# Shaping a minibinder for a bacterial acetyltransferase

The target is a bacterial acetyltransferase (GNAT) domain-containing protein. Its binding site spans strands, helices and loops, mixing acidic and basic side chains with nonpolar surfaces.

Target sequence: MMIYRELYLDEINPELFSNFQRRQNVTKCFRKVDGEWLIKDIAFVDDWAEQEYEELNEYLKNTITTNGLVVGAFVDGKLKGFASIEATLFGKHNQYMDLSNIHVSQDLRGKGIGKELFQRAKAYAKKHGAQKLYISAHSAIESQAFYRAMGCVEAEEYSKEHVEKEPCDCQLECRL

Starting minibinder, 68 residues: DDVEALIRRLAERSLERSGRKARLPKDGYSKQFLYALIHDALEYGDIPLTEASKEAILAVVRKAPFSR

Structure prediction before any mutation:
């Protein structure tokens, strides 16, 4: 049984992710070279370990305590997807809210969970005054295909903070 | 021989190729970024890697955080 719901501060703990697999086998990535987006054979595995989950727990607690949203997808009571949206509006016209996390556990991908989480993030952002979601998105071709399917395009105004934190990310936006 | 200086040079060249006007990460590099730098070095060859320097970078990769 699948349930989507908001997470509360006291739920953000190590046990929350005990059945979650943030693992992505990356084979090809988009890279911008001389103004053109090219697909490069850059291969690696993203596979979160204890450190990444500890950092994630602290990040999600901060999202909640700063009045953002954390939404979870639960399958048989186990967290299998989540997204986080930061409350702060930013950009020259305060047009953006940041979709700071969206992940689906490796064992549950391809079941529409990511789409539902993205749609809920959009609804939250629209309710709270944003005109667009901002996504600093993983450059892997599978990730980019997901965001393209959700209606994302290259951001018109790049976030300096995101670009400096993760230069390989593709800076995307989605109209609400 | 300073692996950190080598990584910085690779990263600066990567940003130049992308046309970005952003500064380098101040808090270290993700595994994703470091793998991309190794790829760029091998593809372009303007900053050559030895087997020793590649292994030194891979040691940094093993300790680096995964991207979010």

Every structure and binding effect described here is inferred by computation, not observed in an experiment. Each round makes substitutions in the running best, initially the starting design, and is judged against it.

## Round 1: Phe33→Trp

Q: What does Phe33→Trp do in the binder's second helix?

A: Predicted affinity falls, and the substitution is dropped. Both rings rest against the target's Pro167 and Cys168, and the binder even adds contacts elsewhere. The contacts do not explain the loss, though the larger indole may fit this loop less comfortably.

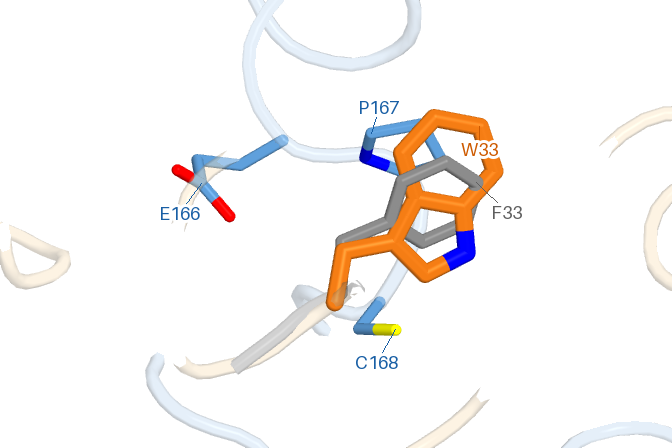
Phe33→Trp, with the old side chain in gray, the new one in orange, and target Glu166, Pro167 and Cys168 in blue. Throughout, dashed lines are the polar contacts of just the one model drawn; some don't hold up in repeat predictions, and the text doesn't count them.

## Round 2: Tyr35→Trp and Pro65→Lys

Q: How does the binder fare with Tyr35→Trp in helix 2 and Pro65→Lys in its tail?

A: Predicted affinity is about the same, so neither is kept. Trp35 lies against the target's Phe44 as tyrosine does, suggesting that either ring serves. Binder position 65 stays peripheral: proline grazes target Glu52, and lysine grazes target Lys165.

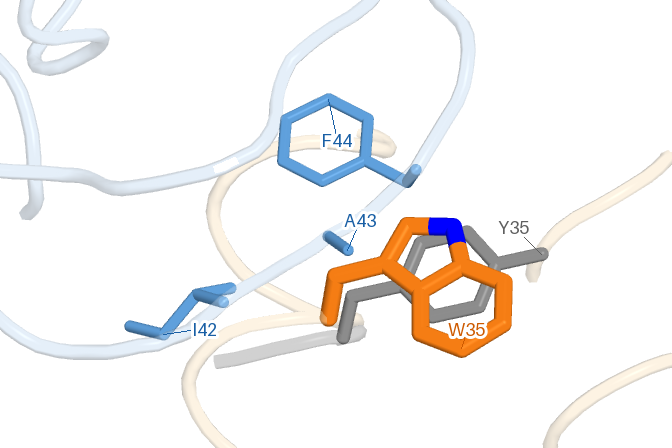
Tyr35→Trp beside target Ile42, Ala43 and Phe44.

## Round 3: Asp40→Val

Q: What follows from Asp40→Val in the binder's second helix?

A: The predicted effect is strongly negative, and Asp40 stays. Aspartate forms a salt bridge with the target's Arg31, whereas the valine variant cannot be placed reliably on the target. Removing a negative charge from beside this basic residue is the likely cause.

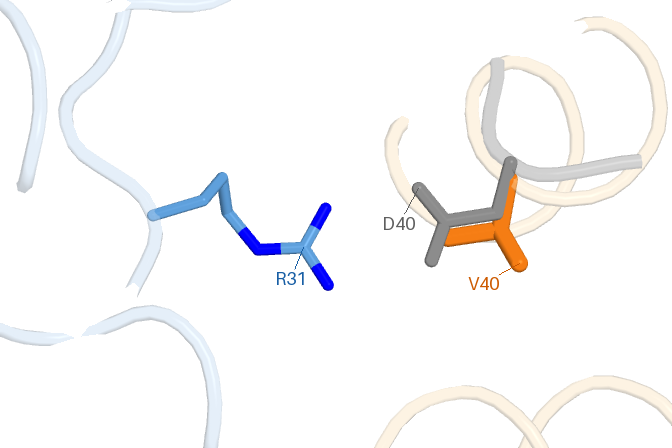
Asp40→Val laid onto the earlier design's pose, near target Arg31.

## Round 4: Pro25→Gly

Q: What happens with Pro25→Gly, in the loop between the binder's first two helices?

A: It is predicted to impair binding and is discarded. Proline sits against the target's Pro167, while glycine only brushes target Glu164. Losing the ring probably costs both nonpolar contact and loop stiffness.

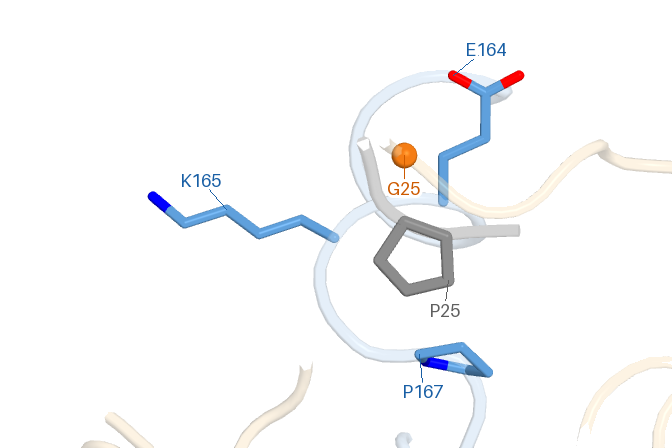
Pro25→Gly with target Glu164, Lys165 and Pro167.

## Round 5: Phe33→Asn and Phe66→Leu

Q: How does the binder respond to Phe33→Asn in helix 2 plus Phe66→Leu in its tail?

A: Predicted affinity falls sharply, and neither is kept. Beforehand, Phe33 covers target Pro167 and Cys168, and Phe66 meets target Asp46, Asp47, Trp48 and Glu52. Afterwards, there is no dependable model of the complex. Polar asparagine may suit the proline and cysteine poorly, but this round cannot divide the blame.

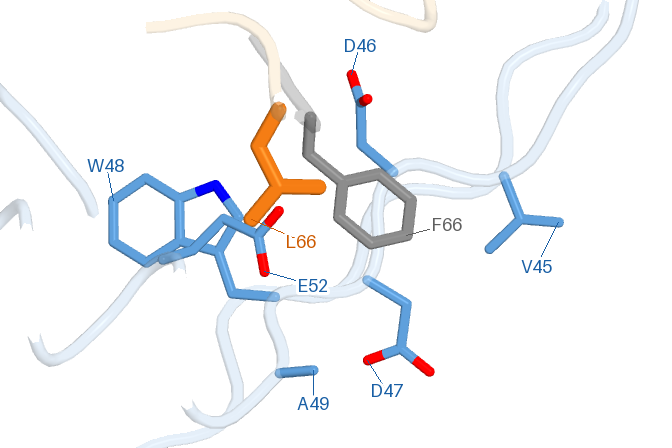
Phe66→Leu laid onto the earlier design's pose, near target Asp46, Asp47, Trp48 and Glu52.

## Round 6: Arg17→Ile

Q: What does Arg17→Ile do in the binder's first helix?

A: The predicted effect is roughly neutral, and Arg17 remains. Its hydrogen bond to the target's Asp34 joins backbone to backbone, so the charged group plays no direct part. Isoleucine only skims target Val33 and Asp34, which suggests that this bond contributes little.

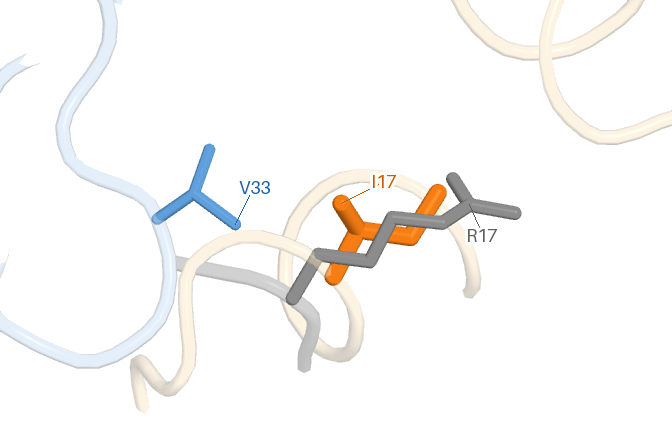
Arg17→Ile next to target Val33.

## Round 7: Phe66→Ala

Q: What comes of Phe66→Ala in the binder's tail?

A: Predicted affinity rises, making this the running best. Alanine gives up contact with the target's Trp48 but still touches its Asp46, Asp47 and Glu52, and keeps the backbone hydrogen bond to Glu52. Meanwhile, binder Gln32 gains contact with target His138 and hydrogen bonds to target Asp169 and the Ser139 backbone.

Those Gln32 gains also appear in round 2 without benefit, so they are unlikely to be the whole explanation. A small side chain may simply settle more easily than a phenyl ring against this largely acidic surface.

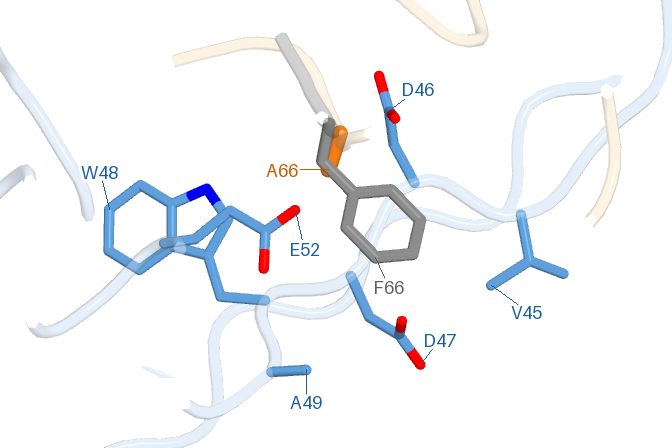
Phe66→Ala among target Asp46, Asp47, Trp48 and Glu52.

## Round 8: Gln32→Arg and Val61→Ala

Q: How does the binder fare with Gln32→Arg in helix 2 and Val61→Ala in helix 3?

A: The pair is predicted to improve binding and joins Ala66 in the running best. Glutamine hydrogen-bonds to the target's Ser139, Glu166 and Asp169. Arginine instead forms salt bridges with target Asp46, Glu166 and Asp169, while still lying against Phe44, His138 and Cys168. It also comes near the target's like-charged Arg22, and binder Ser67 trades hydrogen bonds with target Arg22 and Asp46 for bonding to Glu166.

Binder position 61 has no lasting target contact before or after. Charge pairing by Arg32 is therefore the likelier explanation, although neither substitution is tested alone.

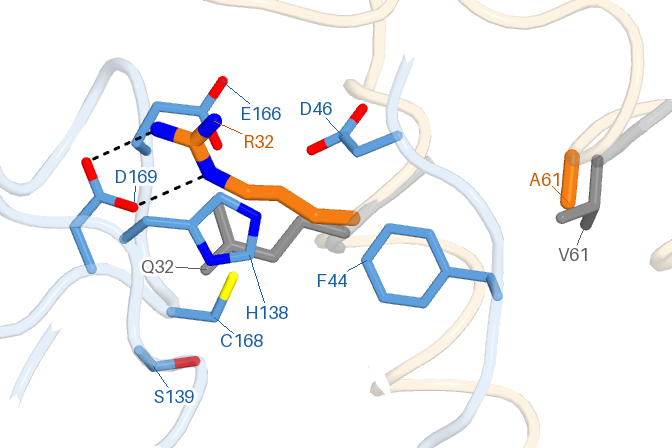
Gln32→Arg and Val61→Ala, with target Phe44, Asp46, His138, Glu166 and Asp169.

## Round 9: Phe33→Trp and Ala66→Phe

Q: What do Phe33→Trp in the binder's second helix and Ala66→Phe in its tail do together?

A: The predicted effect is strongly negative, and both are dropped. Trp33 still meets target Pro167 and Cys168, but binder Arg23 and Pro25 lose their contacts with target Glu164 and Pro167. Where Ala66 touches target Asp47, Phe66 lies against Trp48, Glu52, Glu55 and Leu56. Added bulk at both places may shift how the binder sits.

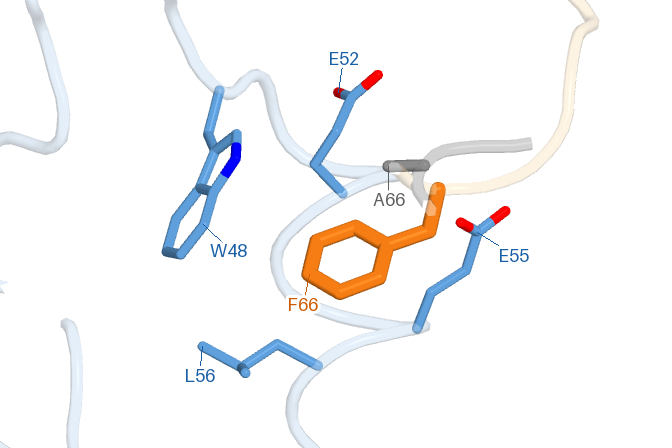
Ala66→Phe, with the old binder laid onto the new pose, near target Trp48, Glu52, Glu55 and Leu56.

## Round 10: Ala36→Val

Q: What is the effect of Ala36→Val in the binder's second helix?

A: Predicted affinity falls steeply, so Ala36 stays. Alanine rests on the target's Arg31. Valine also reaches target Ile42 and Cys168, while binder Lys31 loses contact with target Phe44. The branched side chain may crowd a tight spot, and valine is also less suited to helices. Touching more residues need not mean fitting better.

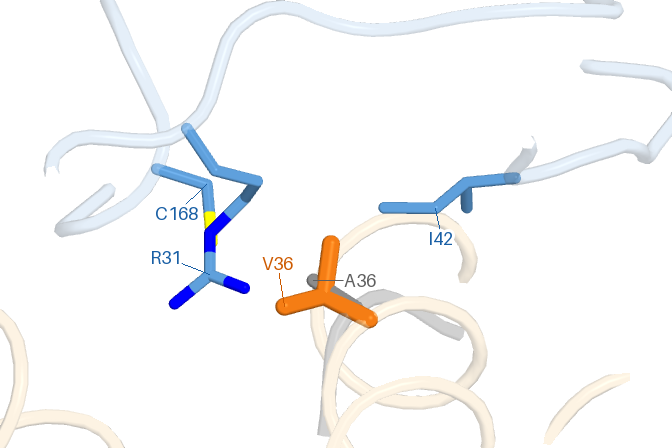
Ala36→Val with target Arg31, Ile42 and Cys168.

## Round 11: Ala66→Phe

Q: What does Ala66→Phe in the binder's tail do by itself?

A: It is predicted to impair binding, and Ala66 is retained. The ring spreads over target Asp46, Asp47, Trp48 and Glu52, but alanine's backbone hydrogen bond to Trp48 is gone. Binder Lys31 and Arg32 also lose some packing. This agrees with round 7 and suggests that bulk in the tail can disturb helix 2.

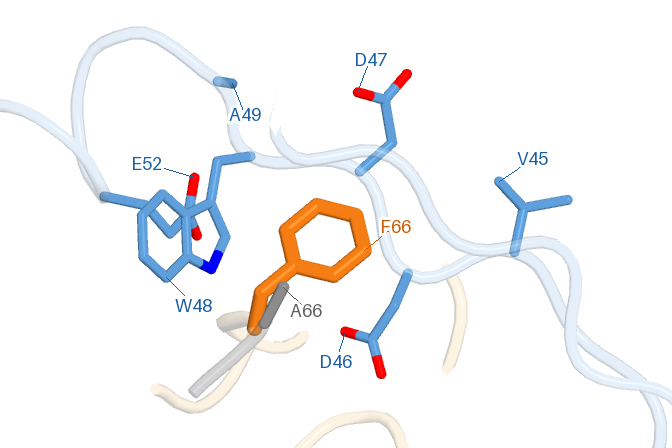
Ala66→Phe beside target Asp46, Asp47, Trp48 and Glu52.

## Round 12: Phe33→Trp

Q: How does Phe33→Trp alone behave in helix 2 of the current running best?

A: Predicted affinity falls, and Phe33 stays. Tryptophan keeps the contacts with target Pro167 and Cys168, yet binder Arg23 and Pro25 lose their packing, and binder Ser14 loses its hydrogen bond to target Arg31. As in round 1, the indole seems oversized. Each half of round 9 is thus unfavorable alone, and the pair more so.

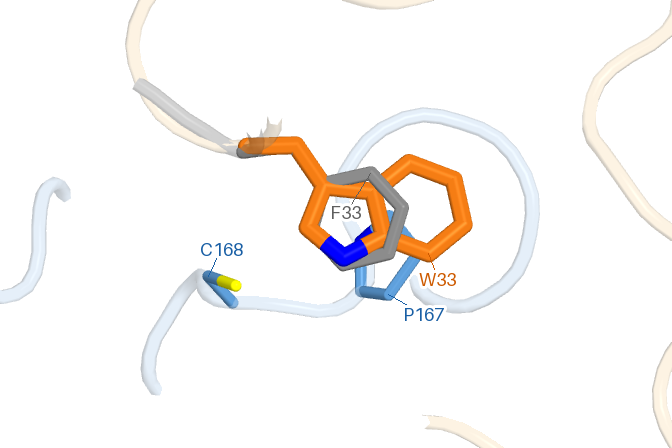
Phe33→Trp against target Pro167 and Cys168.

## Round 13: Arg8→Glu and Phe33→Trp

Q: What happens when Arg8→Glu in the binder's first helix accompanies Phe33→Trp?

A: The pair is predicted to impair binding severely and is discarded. Trp33 again touches target Pro167 and Cys168 while binder Arg23 and Pro25 lose their packing. Binder Arg32 also loses its salt bridge to target Asp46.

The loss exceeds that in round 12, implicating Glu8, although neither residue at that position steadily contacts the target. Its effect may be indirect, perhaps through repulsion from the binder's own Glu4 and Glu12.

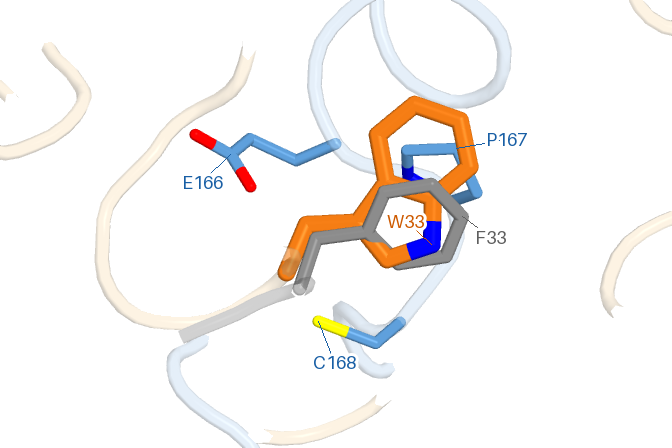
Phe33→Trp near target Glu166, Pro167 and Cys168.

## Round 14: Ser53→Gly

Q: What follows from Ser53→Gly in the binder's third helix?

A: Predicted affinity hardly moves, and Ser53 remains. Neither serine nor glycine makes a persistent target contact, which probably explains the indifference.

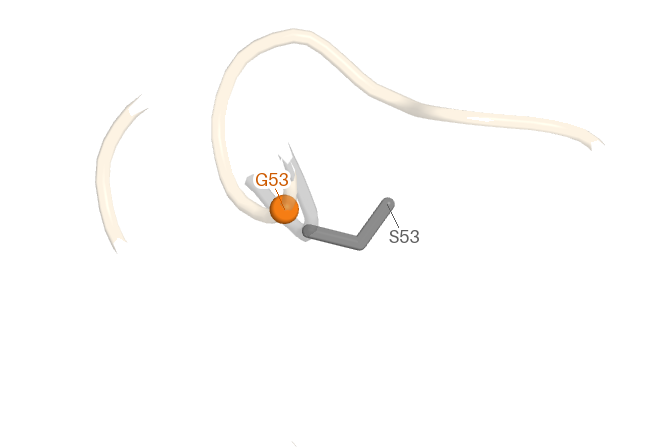
Ser53→Gly, with no target residue close enough to draw.

## Round 15: Leu24→Gln and Ala36→Gly

Q: How does the binder respond to Leu24→Gln in its loop and Ala36→Gly in helix 2?

A: The predicted effect is about neutral, so neither is adopted. Leu24 only grazes target Glu164, and glutamine makes no lasting contact. Alanine's packing against target Arg31 gives way to glycine's light touch on Arg31 and Ile42.

Elsewhere, binder Asp40 switches its salt bridge from target Arg31 to Lys40, and binder Ser14 and Pro25 lose contacts while Leu15 and His39 gain them. These changes may roughly cancel.

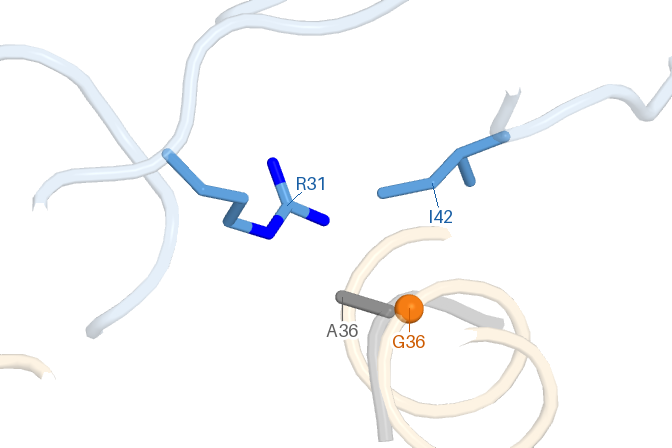
Ala36→Gly beside target Arg31 and Ile42.

## The final design

The overall best comes from round 8 and carries Gln32→Arg, Val61→Ala and Phe66→Ala. Its predicted binding is far better than the starting design's, and its interface is modelled with confidence.

Final sequence: DDVEALIRRLAERSLERSGRKARLPKDGYSKRFLYALIHDALEYGDIPLTEASKEAILAVARKAPASR

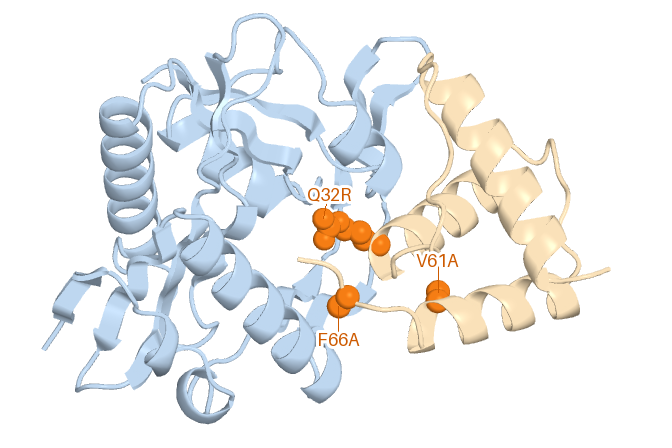
The whole final complex, with the target in pale blue, the binder in pale orange, and side chains that differ from the start as orange spheres.

## What this target wants from a binder

The predictions favor an interface built on the binder's second helix, with charges matched locally. Arg32 faces the target's acidic Asp46, Glu166 and Asp169, although its benefit is seen only alongside Ala61. Further along, binder Asp40 and Glu43 pair with the target's basic Arg31 and Lys40.

For packing, they favor binder Phe33 against target Pro167 and Cys168, supported by a rigid Pro25. Binder position 35 offers an aromatic ring to target Phe44, and positions 36 and 66 suit small side chains such as alanine.

The predictions argue against tryptophan at binder position 33, valine at 36 or 40, glycine at 25 and phenylalanine at 66. Asparagine at 33, leucine at 66 and glutamate at 8 also deserve caution, though each is tested only in a pair.